The target is the H/ACA RNA-protein complex protein Gar1, from the TACK group.

Target sequence: MGESLTLLGSTLHLSKSNMLIVRGTRKVPKIGDPVYDNKSRTIGIIYDIIGPVSSPYIVIKPSSDLTPHDLRRLKKVYVKSPLKDIRRKRR

Starting minibinder: SITIEREGPFKEPDFYYYVFDVTKGKSQFTFDVFVQREGGKEIIYIGAFIRKSPSEEFKPFAKVEIDATGLSEEEISKLAYDTVREIAEKAQ

Co-folded model of the target and the binder:
């Protein structure tokens, strides 16, 4: 797989409407982006981004094949980025 | 005939939040309300979702930002509730 996991944020709450709320990091995702657990399993998609740009609140629609029990055990969630050609900075 | 249920407050070290679940006829709303201290200000961020029936998916539908600096937690709670109710009443 030519992608790596990037931390999206830490989970806060699974609402009664089955939306997983995440406190974001400096990584700003796009609406509709897939979201993963720490083992690269898909857990949902980005539904909305609320609050300040530097540290947003992110609302995720969970995948239908995860139970509320499964979702409440998630502590951190991730997005995938293409492996970038990281050129070494010249000194 | 609007019913409003509140989840929360859920408190974190530097912010707290509520979720409001609203029913108006067949329409359902969920509101995510975050209260965050930023540089001497206190800001309420609200994101709202609607679905027109229980068989449909929620879709984002509104965002609101309110400067609540100087308000107490109780005043902020009332302001958040009133804002959520107003948005739901005026929808559709």
């Amino acid at each position: 797989m030519g992608e790596s996991l990037t931390l999206l944020g830490s989970t806060l709450h699974l609402s009664k409407s089955n939306m997983l709320i995440v406190r974001g990091t400096r990584k700003v995702p796009k609406i509709g982006d897939p979201v993963y657990d720490n083992k690269s399993r898909t857990i949902g998609i980005i539904y909305d981004i609320i609050g300040p740009v530097s540290s947003p609140y992110i609302v995720i629609k969970p995948s239908s094949d995860l139970t509320p029990h499964d979702l409440r055990r998630l502590k951190k969630v991730y997005v995938k980025s293409p492996l970038k050609d990281i050129r070494r900075k010249r000194r | 005939s609007i019913t409003i249920e509140r989840e929360g407050p859920f408190k974190e070290p530097d912010f707290y939040y509520y979720v409001f679940d609203v029913t108006k006829g067949k329409s359902q709303f969920t509101f995510d309300v975050f209260v965050q201290r930023e540089g001497g200000k206190e800001i309420i961020y609200i994101g709202a979702f609607i679905r027109k029936s229980p068989s449909e998916e929620f879709k984002p539908f509104a965002k609101v930002e309110i400067d609540a600096t100087g308000l107490s937690e109780e005043e902020i709670s009332k302001l958040a509730y009133d804002t959520v109710r107003e948005i739901a009443e005026k929808a559709q």

No experiment stands behind these structures or outcomes; all are predictions.

Trial 1. Now, when it comes to P54S, predicted binding stays about where it was. Neither proline nor serine at this binder loop position keeps a contact with the target. The starting design remains the running best.

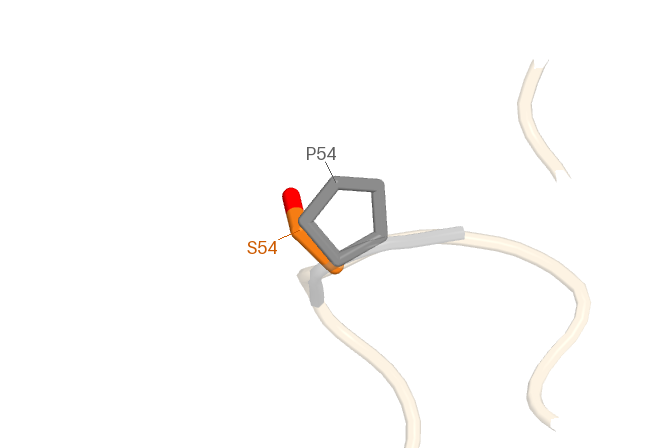
P54S, with the old side chain in gray and the new in orange; target residues, blue in close-ups, are too distant to be drawn here. Here and below, any dashes link polar atoms that lie close in one sampled model; the text goes by what most predictions agree on, which may be fewer bonds.

Trial 2. Under Q36L, the modelled interface becomes much weaker. On binder strand 4, glutamine rests against target P52 and Y57 and hydrogen-bonds to Y57. Leucine keeps only the P52 contact, which suggests that the polar amide matters. The replacement is dropped.

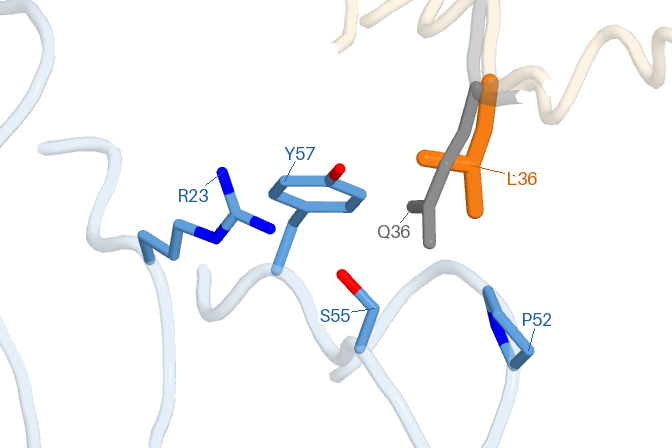
Q36L with target R23, P52, S55 and Y57.

Trial 3. Logged F34D. Predicted affinity: greatly worsened. F34, on strand 4, lies against target I21, I50 and Y57; with aspartate, the binder cannot be placed reliably. A small, charged group is probably a poor partner for this hydrophobic patch. F34 stays.

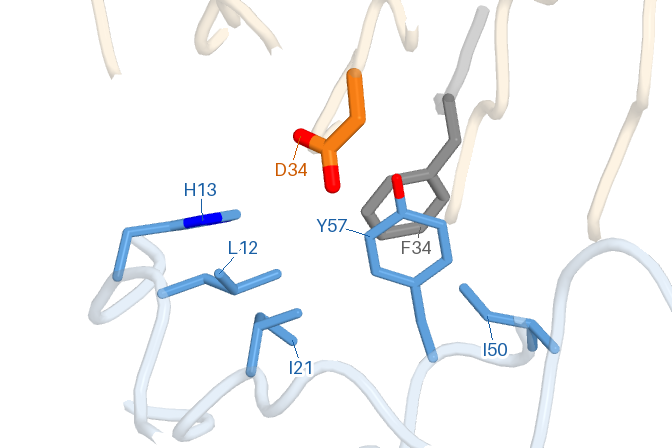
F34D with target L12, H13, I21, I50 and Y57.

Trial 4. It seems that E5V, E7D, I46A and F49W, placed together in the running best, are unfavorable to predicted binding. The shorter D7 loses the contacts of E7 with target H13, S15 and K16. W49 keeps target D48 and V59 but trades M19 and Y47 for I50. Binder positions 5 and 46 have little or no contact either way. No single replacement can be blamed, and none is kept.

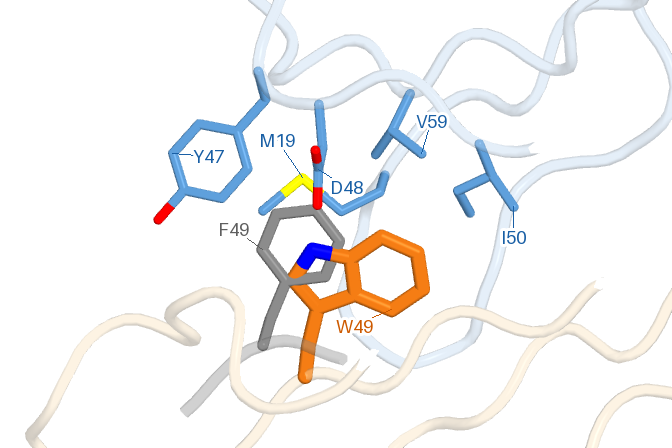
F49W with target M19, Y47, D48, I50 and V59.

Trial 5. When it comes to E7D, F49Y, F58I and P60N, computed binding gets much worse. The set alters E7, which hydrogen-bonds to the target, the two rings beside target M19, and a proline that grazes target Y47 and D48. No dependable complex emerges to show which change matters, and all are discarded.

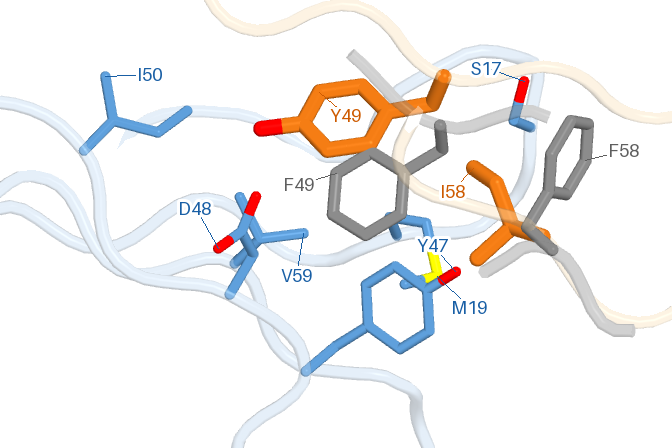
F49Y and F58I with target S17, M19, Y47, D48, I50 and V59.

Trial 6. Under E57I, the interface is expected to become weaker. E57, in a binder loop, forms a salt bridge with target K61. Isoleucine still touches that lysine but cannot pair with its charge, a likely reason for the decline. E57 stays.

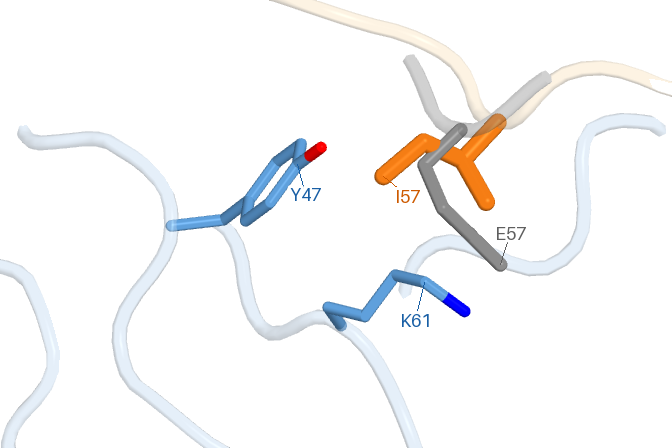
E57I with target Y47 and K61.

Trial 7. Logged D14E. Predicted affinity: roughly maintained. This loop residue loses its salt bridge with target R23, while binder Q36 gains a hydrogen bond to the same arginine, perhaps compensating. The running best keeps D14.

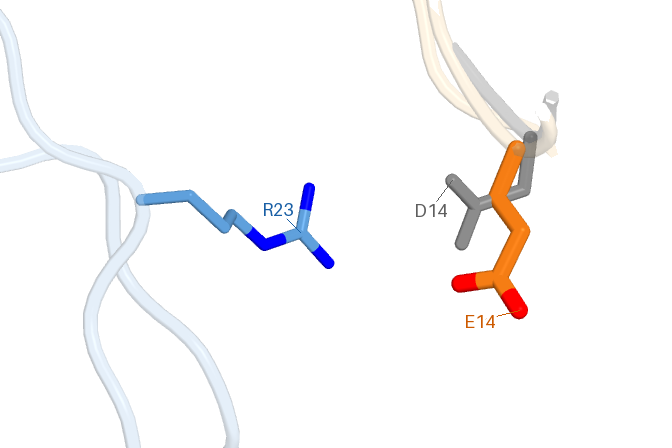
D14E with target R23.

Trial 8. It seems that F49I and E57W together are highly unfavorable to modelled binding. They remove the ring that sits against target M19, Y47, D48 and V59, along with the charge that pairs with target K61. The resulting complex is too uncertain to interpret, and the pair is set aside.

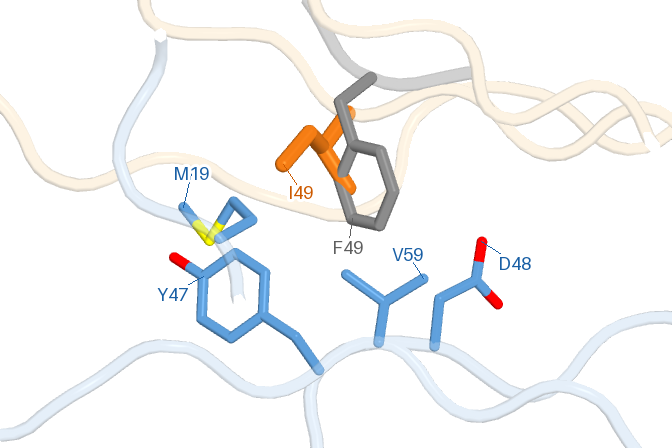
F49I with target M19, Y47, D48 and V59.

Trial 9. Now, with F15A, D21S, F58D and K63R, predicted binding gets far worse. In the running best, F15 covers target L12, R23 and Y57, F58 meets target S17 and M19, D21 hydrogen-bonds to target S17, and K63 pairs with target D48. The variant has no trustworthy placement. Losing two aromatic rings is a plausible cause, though it is not isolated. Nothing carries forward.

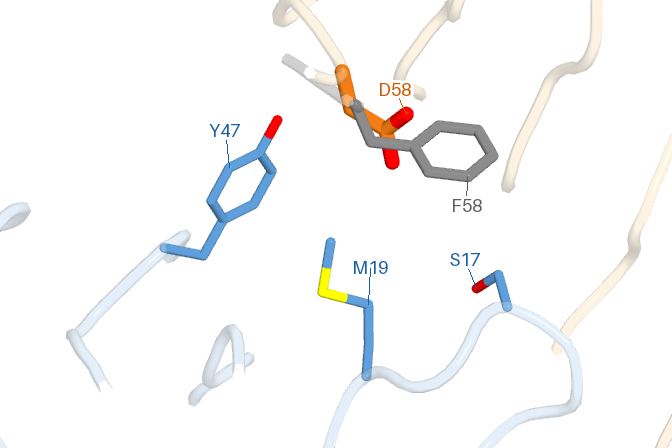
F58D with target S17, M19 and Y47.

Trial 10. Under E7W, F10Y, V19H and F34V, the computed interface becomes much weaker. Binder E7, F10 and V19 line the target stretch from H13 to K16, and F34 covers the patch around target I21. Crowding the first region or underfilling the second could be responsible, but the new geometry is unreliable. The set is dropped.

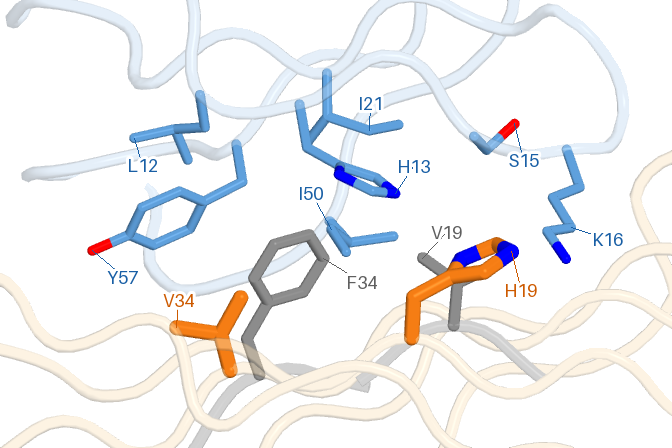
F34V and V19H with target L12, H13, S15, K16, I21, I50 and Y57.

Trial 11. Logged F10Q. Predicted affinity: sharply worsened. This strand 2 position touches target H13 with either side chain. Elsewhere, binder D21 loses its hydrogen bond to target S17 and binder F58 leaves target M19, while binder E5 gains a salt bridge with target K16. The local contact does not explain so large a decline, which may be indirect. Glutamine is not kept.

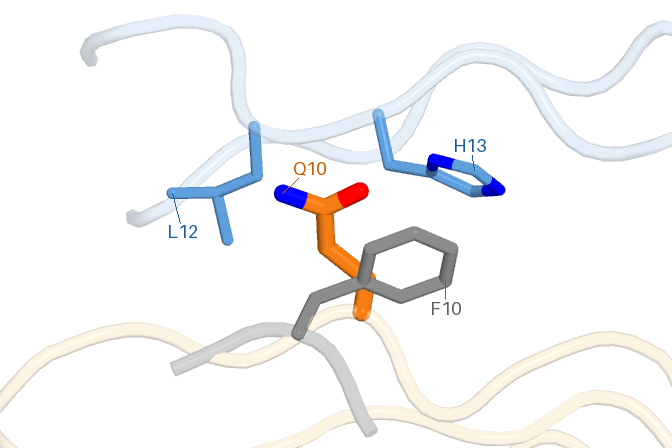
F10Q with target L12 and H13.

Trial 12. It seems that T30K, placed in the running best, is very unfavorable to predicted binding. Threonine on strand 4 fits against target S17, whereas lysine leaves the binder without a well-defined position. Its length, or a positive charge near target K16, may be the difficulty. Lysine is rejected.

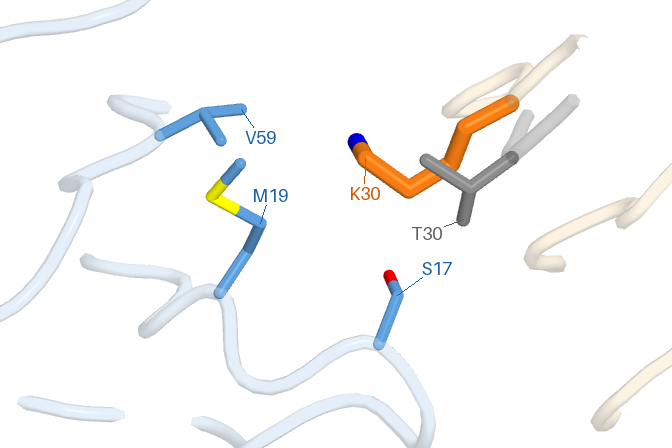
T30K with target S17, M19 and V59.

Trial 13. When it comes to F10H, modelled binding gets better. Unlike phenylalanine, histidine holds no lasting contact with target H13, and binder E7 loses its hydrogen bonds to target H13 and K16. In exchange, binder V19 meets target H13, while target K16 gains a salt bridge from binder E5 and packing from binder D21. These mixed shifts do not clearly explain the gain. F10H enters the running best.

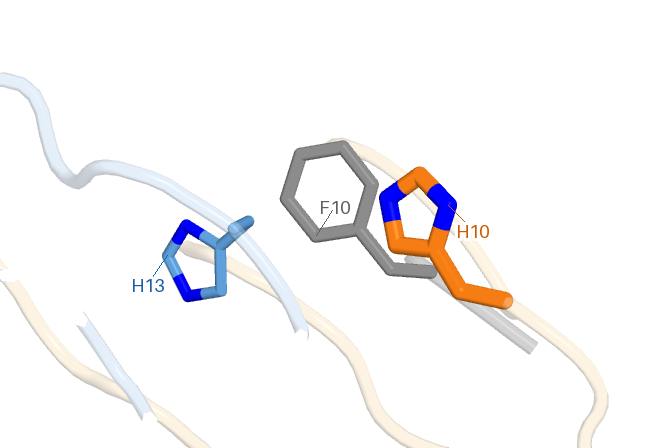
F10H with target H13.

Trial 14. Under Q36M, the predicted interface becomes far weaker. In the current running best, Q36 hydrogen-bonds to target R23, S55 and Y57; methionine yields no credible bound arrangement. As with leucine, the likely problem is a nonpolar side chain where the target offers hydrogen-bonding partners. Q36 stays.

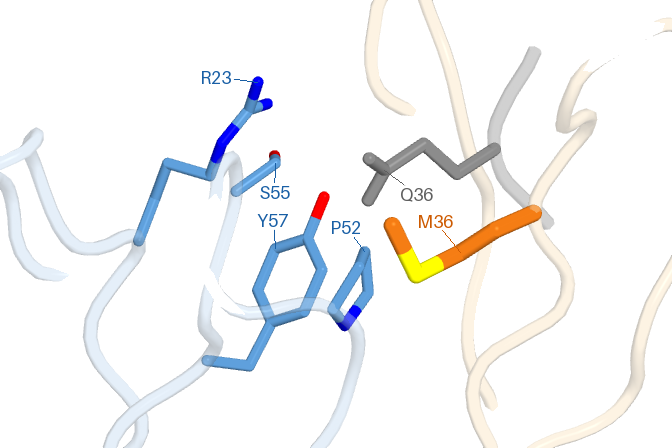
Q36M with target R23, P52, S55 and Y57.

Trial 15. Logged G47Y and K63W. Computed affinity: greatly worsened. Binder G47 only brushes target I50, while binder K63 pairs with target D48 and hydrogen-bonds to the backbone of target I49. The variant cannot be positioned with confidence. Added bulk, lost polar contacts or both may be at fault, and neither replacement is kept.

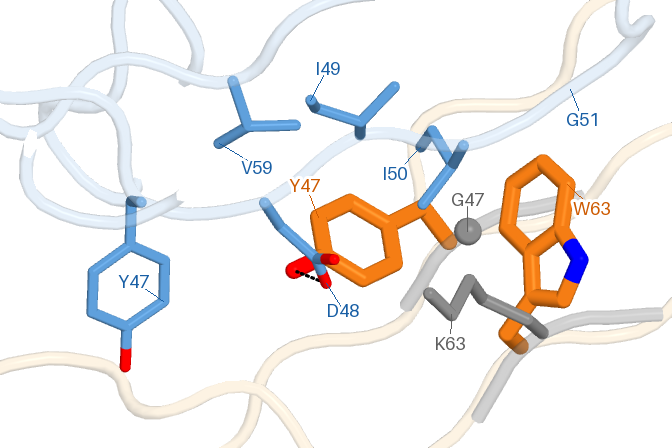
K63W and G47Y with target Y47, D48, I49, I50, G51 and V59.

Trial 16. It seems that T30D and D32F, both on strand 4, are together favorable to predicted binding. T30 leans on target K16 and S17 and hydrogen-bonds to S17; D30 hydrogen-bonds to both target S15 and S17. D32 bonds to target H13 and touches I21, whereas F32 spreads over target S15, I21, I50 and V59. Covering this largely hydrophobic surface with a ring instead of a charge plausibly helps, although neither replacement is tested alone. Both join the running best.

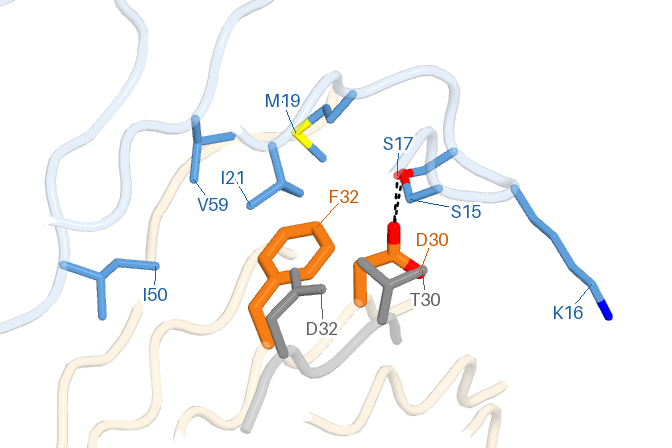
D32F and T30D with target S15, K16, S17, M19, I21, I50 and V59.

Trial 17. Now, with E12N, V19T, D30N and K59I, computed binding gets much worse. Binder positions 12 and 19 all but lose their packing against target L12 and H13, respectively. N30 keeps the hydrogen bond to target S17 but not S15, and I59 loses a marginal contact with target Y47. Binder F32 also slips off target I50. Several small losses may add up. The set is discarded.

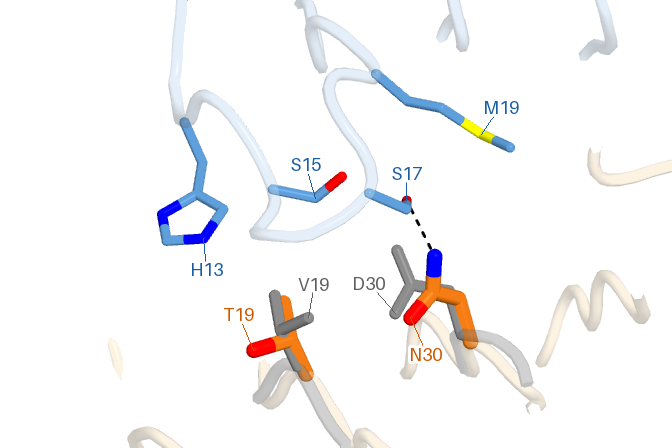
D30N and V19T with target H13, S15, S17 and M19.

Trial 18. Under F49L, I50L, F58P and A80L, the modelled interface becomes stronger. L49, on strand 5, keeps target M19, Y47 and D48 but lets go of V59. In the loop, P58 rests on target M19 and Y47, giving up the S17 contact and the backbone hydrogen bond to Y47. Binder positions 50 and 80 have no persistent target contact before or after. Binder E7 regains contacts with target S15 and K16, while binder E5, V19 and D30 lose interactions along that stretch. The gain cannot be assigned to any one replacement, and all four are kept.

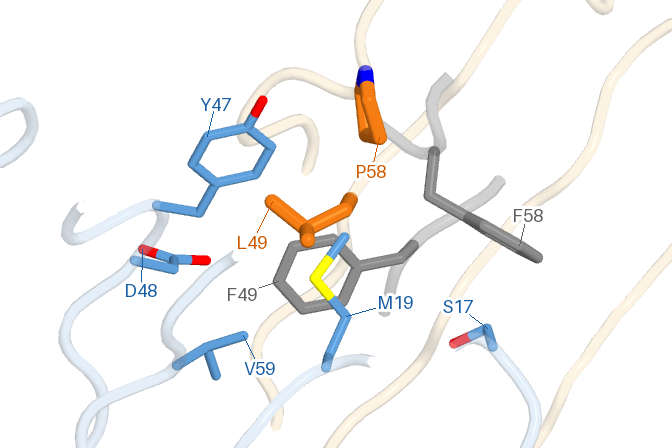
F49L and F58P with target S17, M19, Y47, D48 and V59.

The overall best design carries F10H, T30D, D32F, F49L, I50L, F58P and A80L. It is predicted to bind far better than the start, and its interface is modelled with confidence.

Final sequence: SITIEREGPHKEPDFYYYVFDVTKGKSQFDFFVFVQREGGKEIIYIGALLRKSPSEEPKPFAKVEIDATGLSEEEISKLLYDTVREIAEKAQ

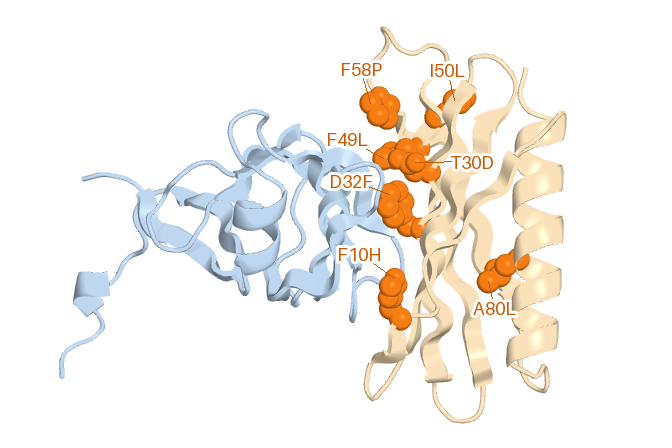
The final complex, with the target pale blue, the binder pale orange and side chains that differ from the start as orange spheres.

Against Gar1, the predictions favor a binder sheet with a hydrophobic center. Aromatic rings at binder positions 32 and 34 together cover target M19, I21, I50, Y57 and V59. Nonpolar residues at 49 and 58 meet target M19 and Y47, and these need not be aromatic. Binder F15 and Y17 cover target L12, and binder Y45 covers target G51 and P52, though none is tested alone.

Around that center, the predictions favor polar partners: glutamine at 36 for target Y57, glutamate at 57 near target K61 and Y47, and a short hydrogen-bonding residue at 30 for target S17. The best design also retains E7 for target H13 and K16, and K63 for target D48, both varied only in combinations. At position 10, histidine is preferred to phenylalanine and glutamine fares far worse, for unclear reasons. The predictions argue against aspartate at 34, lysine at 30, and nonpolar replacements at 36 or 57.